The binder covers a patch of 7,8-dihydroneopterin aldolase, from unclassified Flavobacteriales, where one face of an acidic helix lies beside a stretch of beta strand. The binder is a nanobody of 125 residues, numbered sequentially along the chain and not by an antibody scheme. Every structure and binding effect described here is a computed prediction; none has been measured.

Target sequence, possibly one domain of the enzyme: MGKIIVRDITTYAYHGCLPSEKKIGGIYKTTLWIQGDFSESEIEDDLNKTIDYEEVSEIVVSEMNKSSDLIENVGRRIIEKMMVNFPNIKKLKVKVVKIKPPINADVPQVEYIIKKKR

Starting nanobody: DVQLVESGGGLVNPGGSLRLSCAASGRLFKYSAMGWFRQAPGKEREFVVAISSNGNTNDAVSLEGRFTISRDNAKNTVYLQINSLRPEDTAVYYCASREILGGPATPREELYAYWGQGTLVTVSS

A model of the two together, with the target as the first chain:
Amino acid sequence: MGKIIVRDITTYAYHGCLPSEKKIGGIYKTTLWIQGDFSESEIEDDLNKTIDYEEVSEIVVSEMNKSSDLIENVGRRIIEKMMVNFPNIKKLKVKVVKIKPPINADVPQVEYIIKKKR
Amino acid sequence: DVQLVESGGGLVNPGGSLRLSCAASGRLFKYSAMGWFRQAPGKEREFVVAISSNGNTNDAVSLEGRFTISRDNAKNTVYLQINSLRPEDTAVYYCASREILGGPATPREELYAYWGQGTLVTVSS
Repeated sequence: MGKIIVRDITTYAYHGCLPSEKKIGGIYKTTLWIQGDFSESEIEDDLNKTIDYEEVSEIVVSEMNKSSDLIENVGRRIIEKMMVNFPNIKKLKVKVVKIKPPINADVPQVEYIIKKKR
Repeated sequence: DVQLVESGGGLVNPGGSLRLSCAASGRLFKYSAMGWFRQAPGKEREFVVAISSNGNTNDAVSLEGRFTISRDNAKNTVYLQINSLRPEDTAVYYCASREILGGPATPREELYAYWGQGTLVTVSS
């Protein structure tokens, strides 16, 4: 069972509860750890039998374009869409990072991690 | 990653119009902000106009609205319509793309990661 890691898909998005967050937006980074049976693509060298990282990036940015109050909601939408679109995934971990959240502390980033298995 | 190829440059008379095209590779084009820059002989490259993934535009005020950007996501193409051409518009025109997906249309050259080879526009007298 192989592992594919798609690191730091960088998107600009408009998540958060504050009006300024919804208007100004910010930088988000998404990482996915994808475990599944990729043996067919390893043998046949066939992109249609593995995870296309452009398709993964498209899923991430498409969900990021749907503004949410909480990054937890975005993370759940991404992992659910991934599990639907790629039936050969056995285990999936998604990390969503919000860079420089607008809070009353010097916090460089906040991360949400969600996991799902089949 | 993203390859950008400009076309449509050439020799035009003053007062004329020209439409430049920029063909982009990849399925993420529709999520990228795109911009046009130009460099006249002996001058620094300058911002012309940019368009965000959702269609919002940002254009250089000094160009008096003569430059219009548009995009066709189905064709992975960005266009620059240039009207009322003047001799000072003679330059190599560059198409550029931001690496960050979903970001705003920015005039800041340093925020564009991918660049085409350029296409020459010459405005004769």

In the starting model, the binder's CDR1 loop meets the helix. Its Arg27 and Lys30 pair with acidic side chains, while Leu28 and Tyr31 rest on the helix surface. CDR3 follows the strand, with Ile100, Leu101 and Pro104 making its main contacts. All edits are to the binder, and each variant is compared with the working design, the best one up to that point.

## Variant 1: L28I/L101M

L28I in CDR1 and L101M in CDR3 are together predicted to impair binding greatly. In the working design, Leu28 lies against the target's Ser57 and Glu58, while Leu101 touches Val61 and forms backbone hydrogen bonds with Thr10 and Tyr12. The variant cannot be placed reliably on the target. Both replacements are hydrophobic, so side-chain shape may matter, though either edit could be responsible.

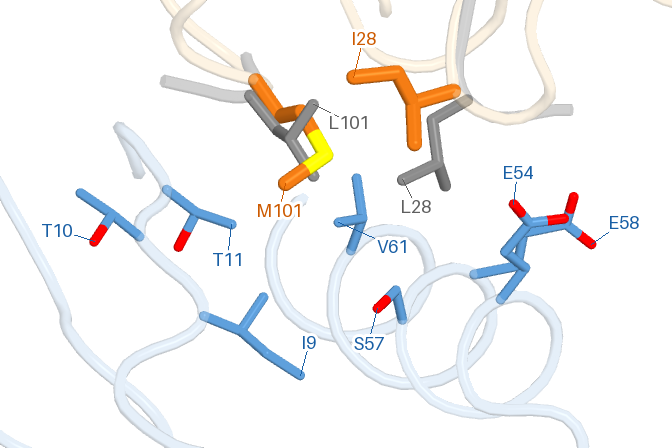
L28I/L101M near the target's Thr10, Thr11, Ser57, Glu58 and Val61, with old side chains in gray, new ones in orange and target residues in blue. In every panel, a dashed line is a polar contact in that particular model; the description keeps to bonds found in a majority of the models.

## Variant 2: Y31F

With Y31F in CDR1, the variant ranks about level with the working design. Phe31 keeps the tyrosine's contacts with the target's Glu58 and Val61 and adds Ser62, while the binder's Leu101 loses its backbone hydrogen bond to Thr10. The hydroxyl appears dispensable as long as the ring remains. The edit is not carried forward.

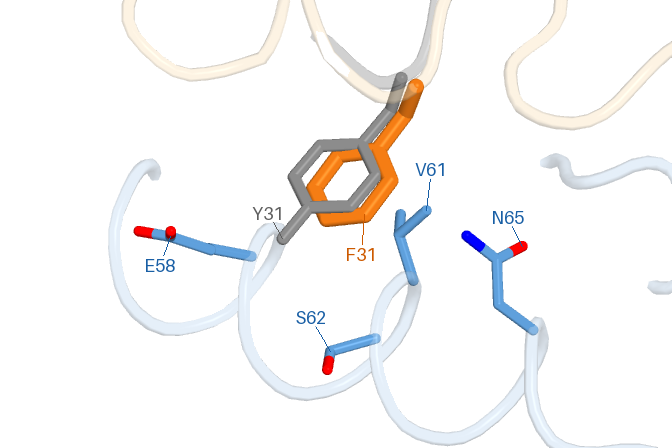
Y31F beside the target's Glu58, Val61, Ser62 and Asn65.

## Variant 3: L28E/I100Y

Combining L28E in CDR1 with I100Y in CDR3 gives a variant predicted to bind much worse. Ile100 normally nestles against the target's Thr10, Thr11, Tyr12 and Ile27, and Leu28 against Ser57 and Glu58. No dependable binding mode emerges for the variant. Glu28 could be repelled by the acidic helix, or Tyr100 could crowd the strand, and the pairing does not separate these possibilities.

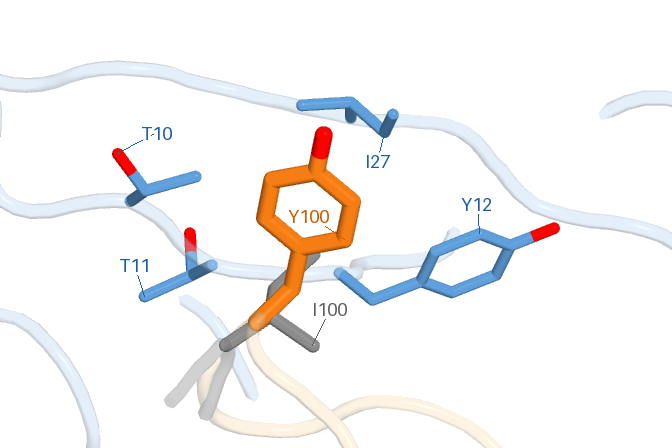
The I100Y edit with the target's Thr10, Thr11, Tyr12 and Ile27.

## Variant 4: Y31K/L101D

Y31K in CDR1 plus L101D in CDR3 ranks far lower. Both original side chains rest on the target's Val61, and the model finds no convincing fit once they are replaced. Burying charged groups against a valine would cost them their surrounding water, a plausible penalty for either edit.

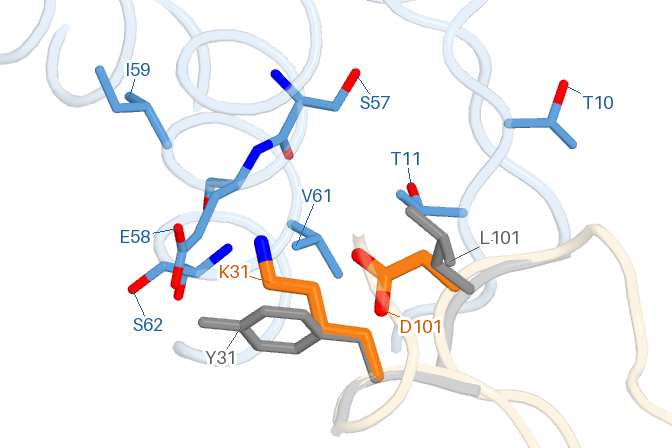
Y31K/L101D laid onto the earlier design's pose, near the target's Thr10, Thr11, Glu58 and Val61.

## Variant 5: R27L

The CDR1 edit R27L is predicted to bind worse. Arg27 forms salt bridges with the target's Asp52 and Glu58 and lies along Glu54 and Glu55. With leucine there, the binder's position becomes uncertain. A neutral side chain cannot pair with these carboxylates, which suggests that the positive charge helps locate CDR1.

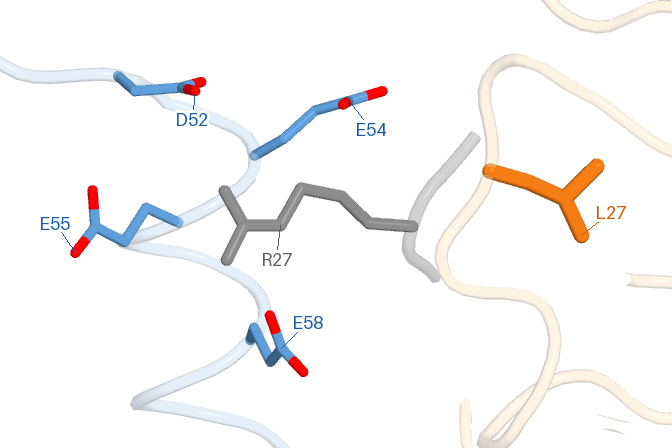
R27L superimposed on the earlier pose, among the target's Asp52, Glu54, Glu55 and Glu58.

## Variant 6: G102F

Predicted binding is much impaired by G102F in CDR3. Gly102 only grazes the target's Tyr12 and Tyr14, and the phenylalanine variant has no trustworthy pose to compare with it. The rigid ring may not fit here, or this loop may depend on glycine's flexibility; the contacts do not decide the matter.

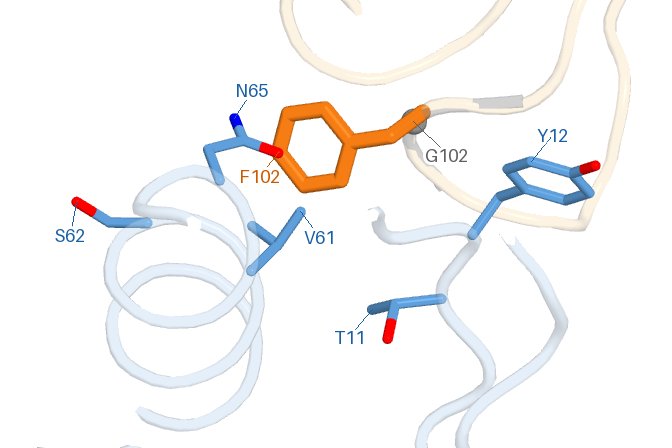
G102F placed on the earlier pose, with the target's Thr11, Tyr12, Val61, Ser62 and Asn65.

## Variant 7: R27E

R27E, a charge reversal in CDR1, ranks far below the working design. Glutamate cannot reproduce the arginine's salt bridges to the target's Asp52 and Glu58, and the model settles on no clear arrangement. The drop is larger than with leucine, as expected if repulsion from the acidic patch adds to the loss of attraction.

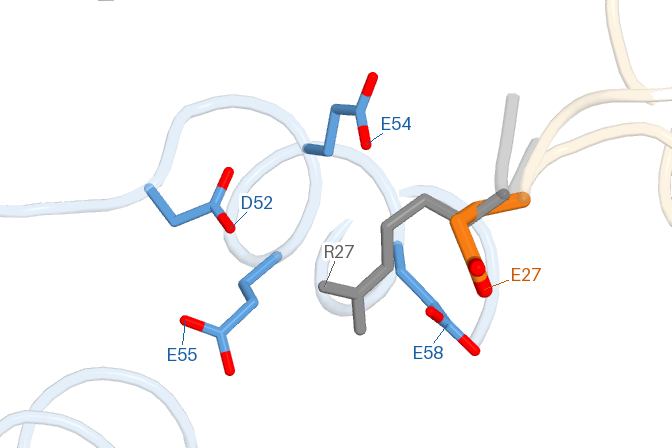
R27E with the target's Asp52, Glu54, Glu55 and Glu58.

## Variant 8: G103I

G103I in CDR3 is predicted to improve binding. Where glycine merely brushes the target's Tyr12, isoleucine packs against it. Covering an aromatic side chain with a hydrophobic one probably helps, as may a stiffer loop. The gain comes even though the binder's Ile100 loses contact with Ile27 and Leu101 loses its backbone hydrogen bond to Thr10. This variant becomes the working design.

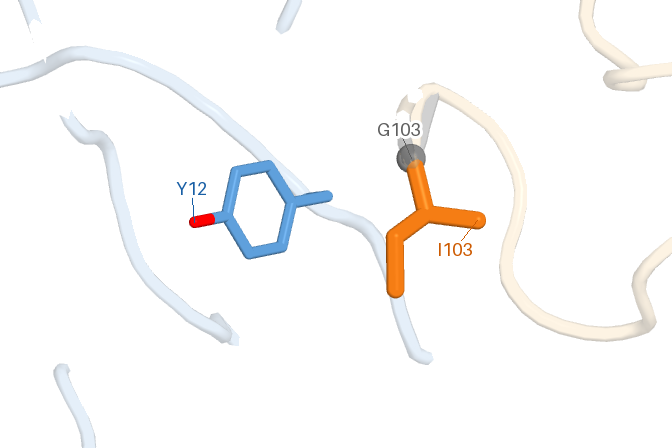
G103I next to the target's Tyr12.

## Variant 9: I103M

At the same CDR3 position, I103M ranks lower. Met103 still lies on the target's Tyr12 and also reaches Ile27, so the contacts alone do not explain the decline. Methionine is more flexible than the beta-branched isoleucine and may pay more to hold one conformation. Ile103 stays.

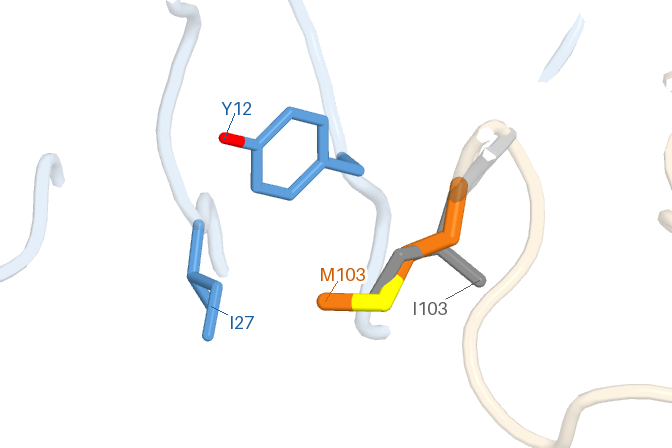
I103M with the target's Tyr12 and Ile27.

## Variant 10: P104L

The variant carrying P104L in CDR3 is predicted to bind far worse. Pro104 sits against the target's Tyr12, and with leucine the complex is no longer modelled with confidence. Leucine offers hydrophobic surface too, so proline's particular value may lie in restraining the backbone or in the close fit of its ring against tyrosine.

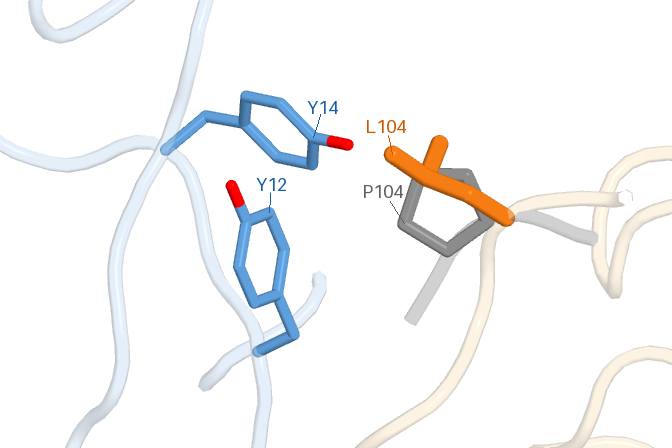
P104L overlaid on the earlier pose, beside the target's Tyr12 and Tyr14.

## Variant 11: G102L

With G102L in CDR3, the design is predicted to bind better. The glycine has only a glancing contact with the target's Tyr12, whereas Leu102 reaches Val61, Met64 and Asn65 on the helix. The binder's Ile100 regains Ile27, and Leu101 recovers its backbone hydrogen bond to Thr10. In CDR1, Arg27 gives up a backbone hydrogen bond to Glu54, and Leu28 no longer touches Glu58.

Leucine seems to fill a largely nonpolar space that glycine leaves empty. Phenylalanine may be the wrong shape for it, although that edit was tried before Ile103 was present. G102L joins G103I in the working design.

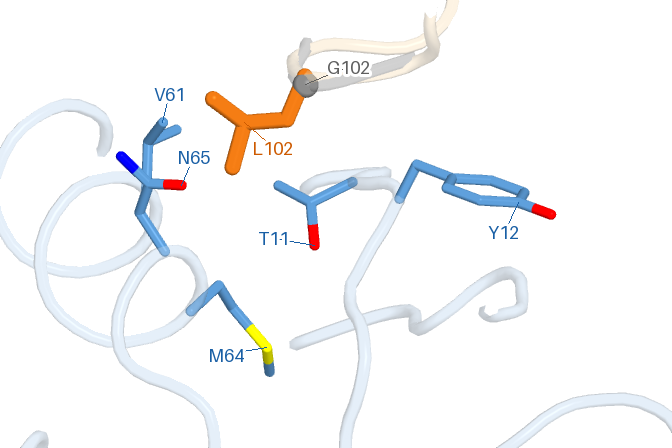
G102L with the target's Thr11, Tyr12, Val61, Met64 and Asn65.

## Variant 12: I100Q/L102W

The CDR3 pair I100Q/L102W ranks much lower. It replaces the side chains that cover the target's strand and Ile27 on one side and Val61, Met64 and Asn65 on the other, and no reliable complex results. Glutamine brings polarity to a packed position, and tryptophan may be too bulky, but neither edit is isolated.

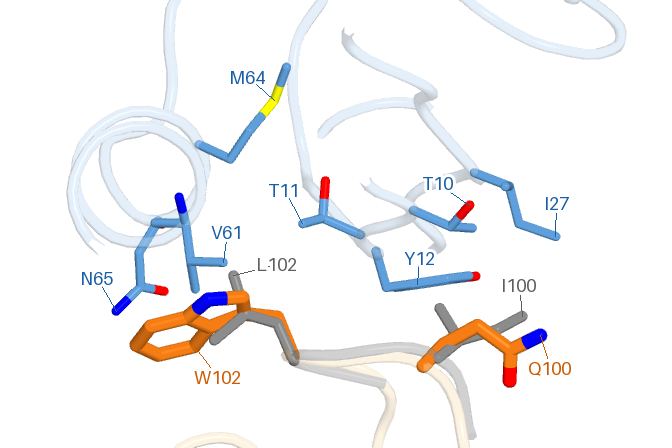
I100Q/L102W laid onto the earlier pose, near the target's Thr10, Tyr12, Ile27, Val61 and Met64.

## Variant 13: Y31L

Y31L in CDR1 is predicted to impair binding severely. Leu31 touches the target's Val61 just as Tyr31 does, and the only contact lost is between the binder's Leu102 and Met64. That small change hardly accounts for the outcome. Since phenylalanine was tolerated earlier, the position may need a broad, flat ring and not just a hydrophobic group.

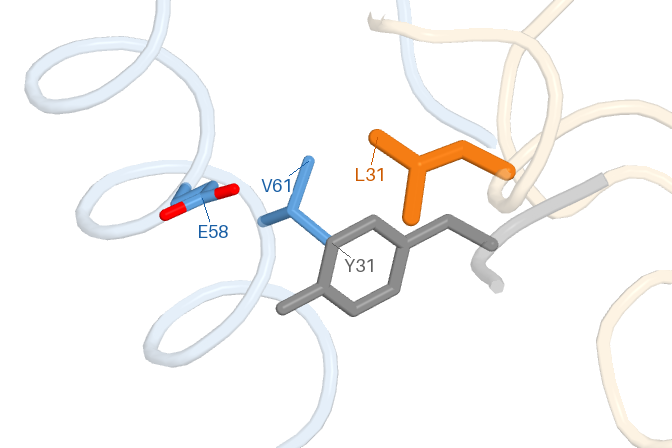
Y31L beside the target's Glu58 and Val61.

## Variant 14: L102A

Shortening a CDR3 side chain with L102A gives a far lower rank. Leu102 spans the target's Val61, Met64 and Asn65, while the alanine variant lacks a well-defined placement. A methyl group is probably too short to reach that surface, and it also forfeits glycine's backbone freedom.

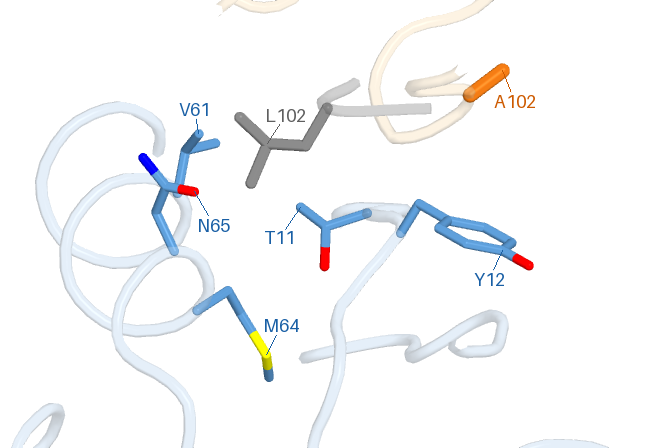
L102A shown on the earlier pose, with the target's Tyr12, Val61, Met64 and Asn65.

## Variant 15: Y31G/I103P

Y31G in CDR1 with I103P in CDR3 is predicted to bind much worse. Beforehand, Tyr31 covers the target's Val61 and Ile103 covers Tyr12; afterward, the model cannot say with confidence where the binder sits. Glycine removes the ring entirely, and a proline directly before Pro104 could reshape CDR3. Either or both may contribute.

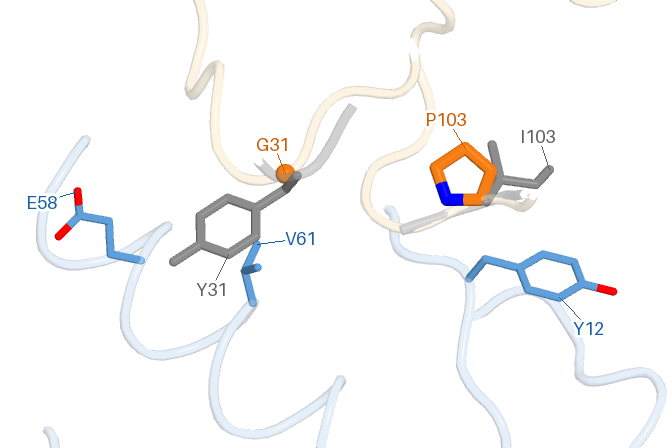
Y31G/I103P with the target's Tyr12, Glu58 and Val61.

## Variant 16: E99D

E99D in CDR3 leaves predicted binding essentially unchanged. Glu99 has no consistent contact with the target, and Asp99 only skims Thr10. Elsewhere, the binder's Arg27 regains its backbone hydrogen bond to Glu54, while Leu102 loses Met64. Keeping the same charge at the edge of the interface appears to matter little, and the working design retains Glu99.

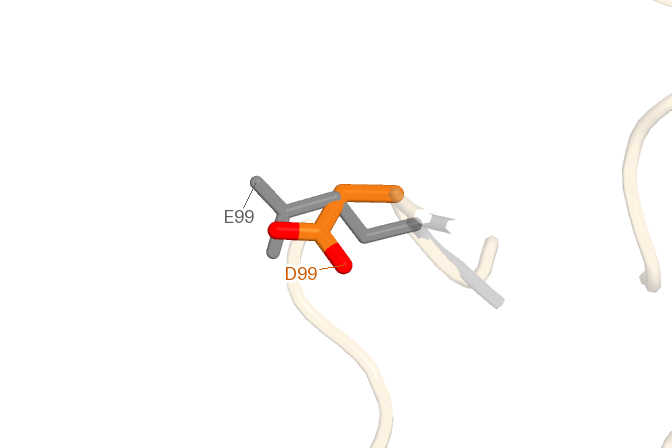
E99D, with no target residue close enough to be drawn.

## Variant 17: Y31K

On its own, Y31K in CDR1 ranks far lower. The tyrosine's contact with the target's Val61 gives way to a complex too uncertain to interpret. Although Glu58 is nearby, a positive charge does not appear to make up for the missing ring. This agrees with the aromatic preference suggested by Y31F and Y31L.

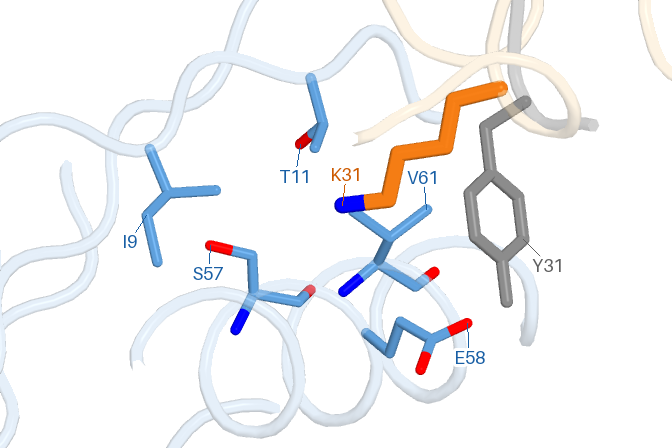
Y31K superimposed on the earlier pose, near the target's Ser57, Glu58 and Val61.

## Variant 18: Y31F/L101Y

Together, Y31F in CDR1 and L101Y in CDR3 are predicted to improve binding. Phe31 keeps the target's Val61 and adds Glu58. Tyr101 preserves the leucine's backbone hydrogen bonds to Thr10 and Tyr12 and gains packing against Thr11 and Val61, linking strand and helix. CDR1 also makes fuller contact, with Arg27 against Glu55 and both Leu28 and Lys30 against Glu58.

Y31F alone made little difference in the starting design, which hints at a role for Tyr101. The loop has changed since then, however, and L101Y is never tested alone, so the gain belongs to the pair. Both edits are kept.

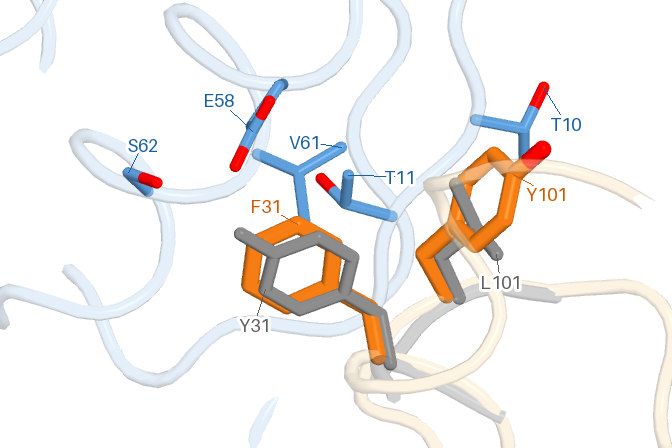
Y31F/L101Y with the target's Thr10, Thr11, Glu58, Val61 and Ser62.

## The final design

The best design overall carries Y31F/L101Y/G102L/G103I. It is predicted to bind far better than the starting nanobody, and its interface is modelled with moderate confidence.

Final nanobody: DVQLVESGGGLVNPGGSLRLSCAASGRLFKFSAMGWFRQAPGKEREFVVAISSNGNTNDAVSLEGRFTISRDNAKNTVYLQINSLRPEDTAVYYCASREIYLIPATPREELYAYWGQGTLVTVSS

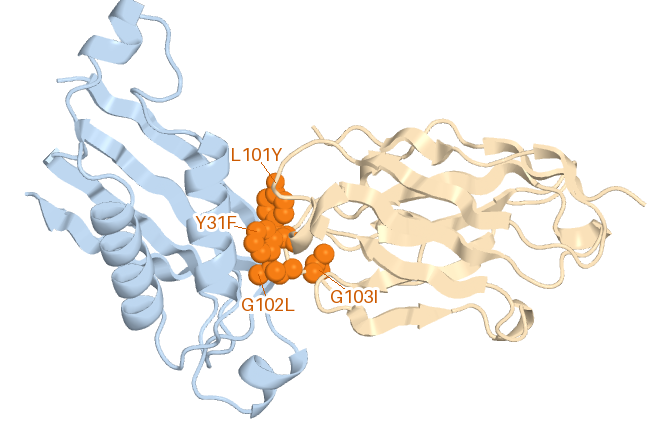
The whole final complex, with the target in pale blue, the binder in pale orange and the side chains that differ from the start as orange spheres.

## What this target wants from a binder

At the acidic patch, the predictions favor positive charge. The binder's Arg27 pairs with the target's Asp52 and Glu58, and Lys30, which is never varied, also pairs with Glu58. Further along the helix, they favor an aromatic ring at binder position 31 over Val61, either phenylalanine or tyrosine.

In CDR3, they favor a backbone that hydrogen-bonds to the target's Thr10 and Tyr12 from position 101, surrounded by well-fitted hydrophobic side chains. Leucine at 102 covers Val61, Met64 and Asn65, while isoleucine at 103 and proline at 104 cover Tyr12. Tyr101 is supported in combination with Phe31. Leu28 and Ile100 are reasonable to keep, though both are changed only in paired edits.

The predictions disfavor leucine and especially glutamate at 27, leucine or lysine at 31, alanine or phenylalanine at 102, methionine at 103 and leucine at 104. Across the nonpolar part of this surface, they favor a particular side-chain shape at each position over hydrophobicity or size alone.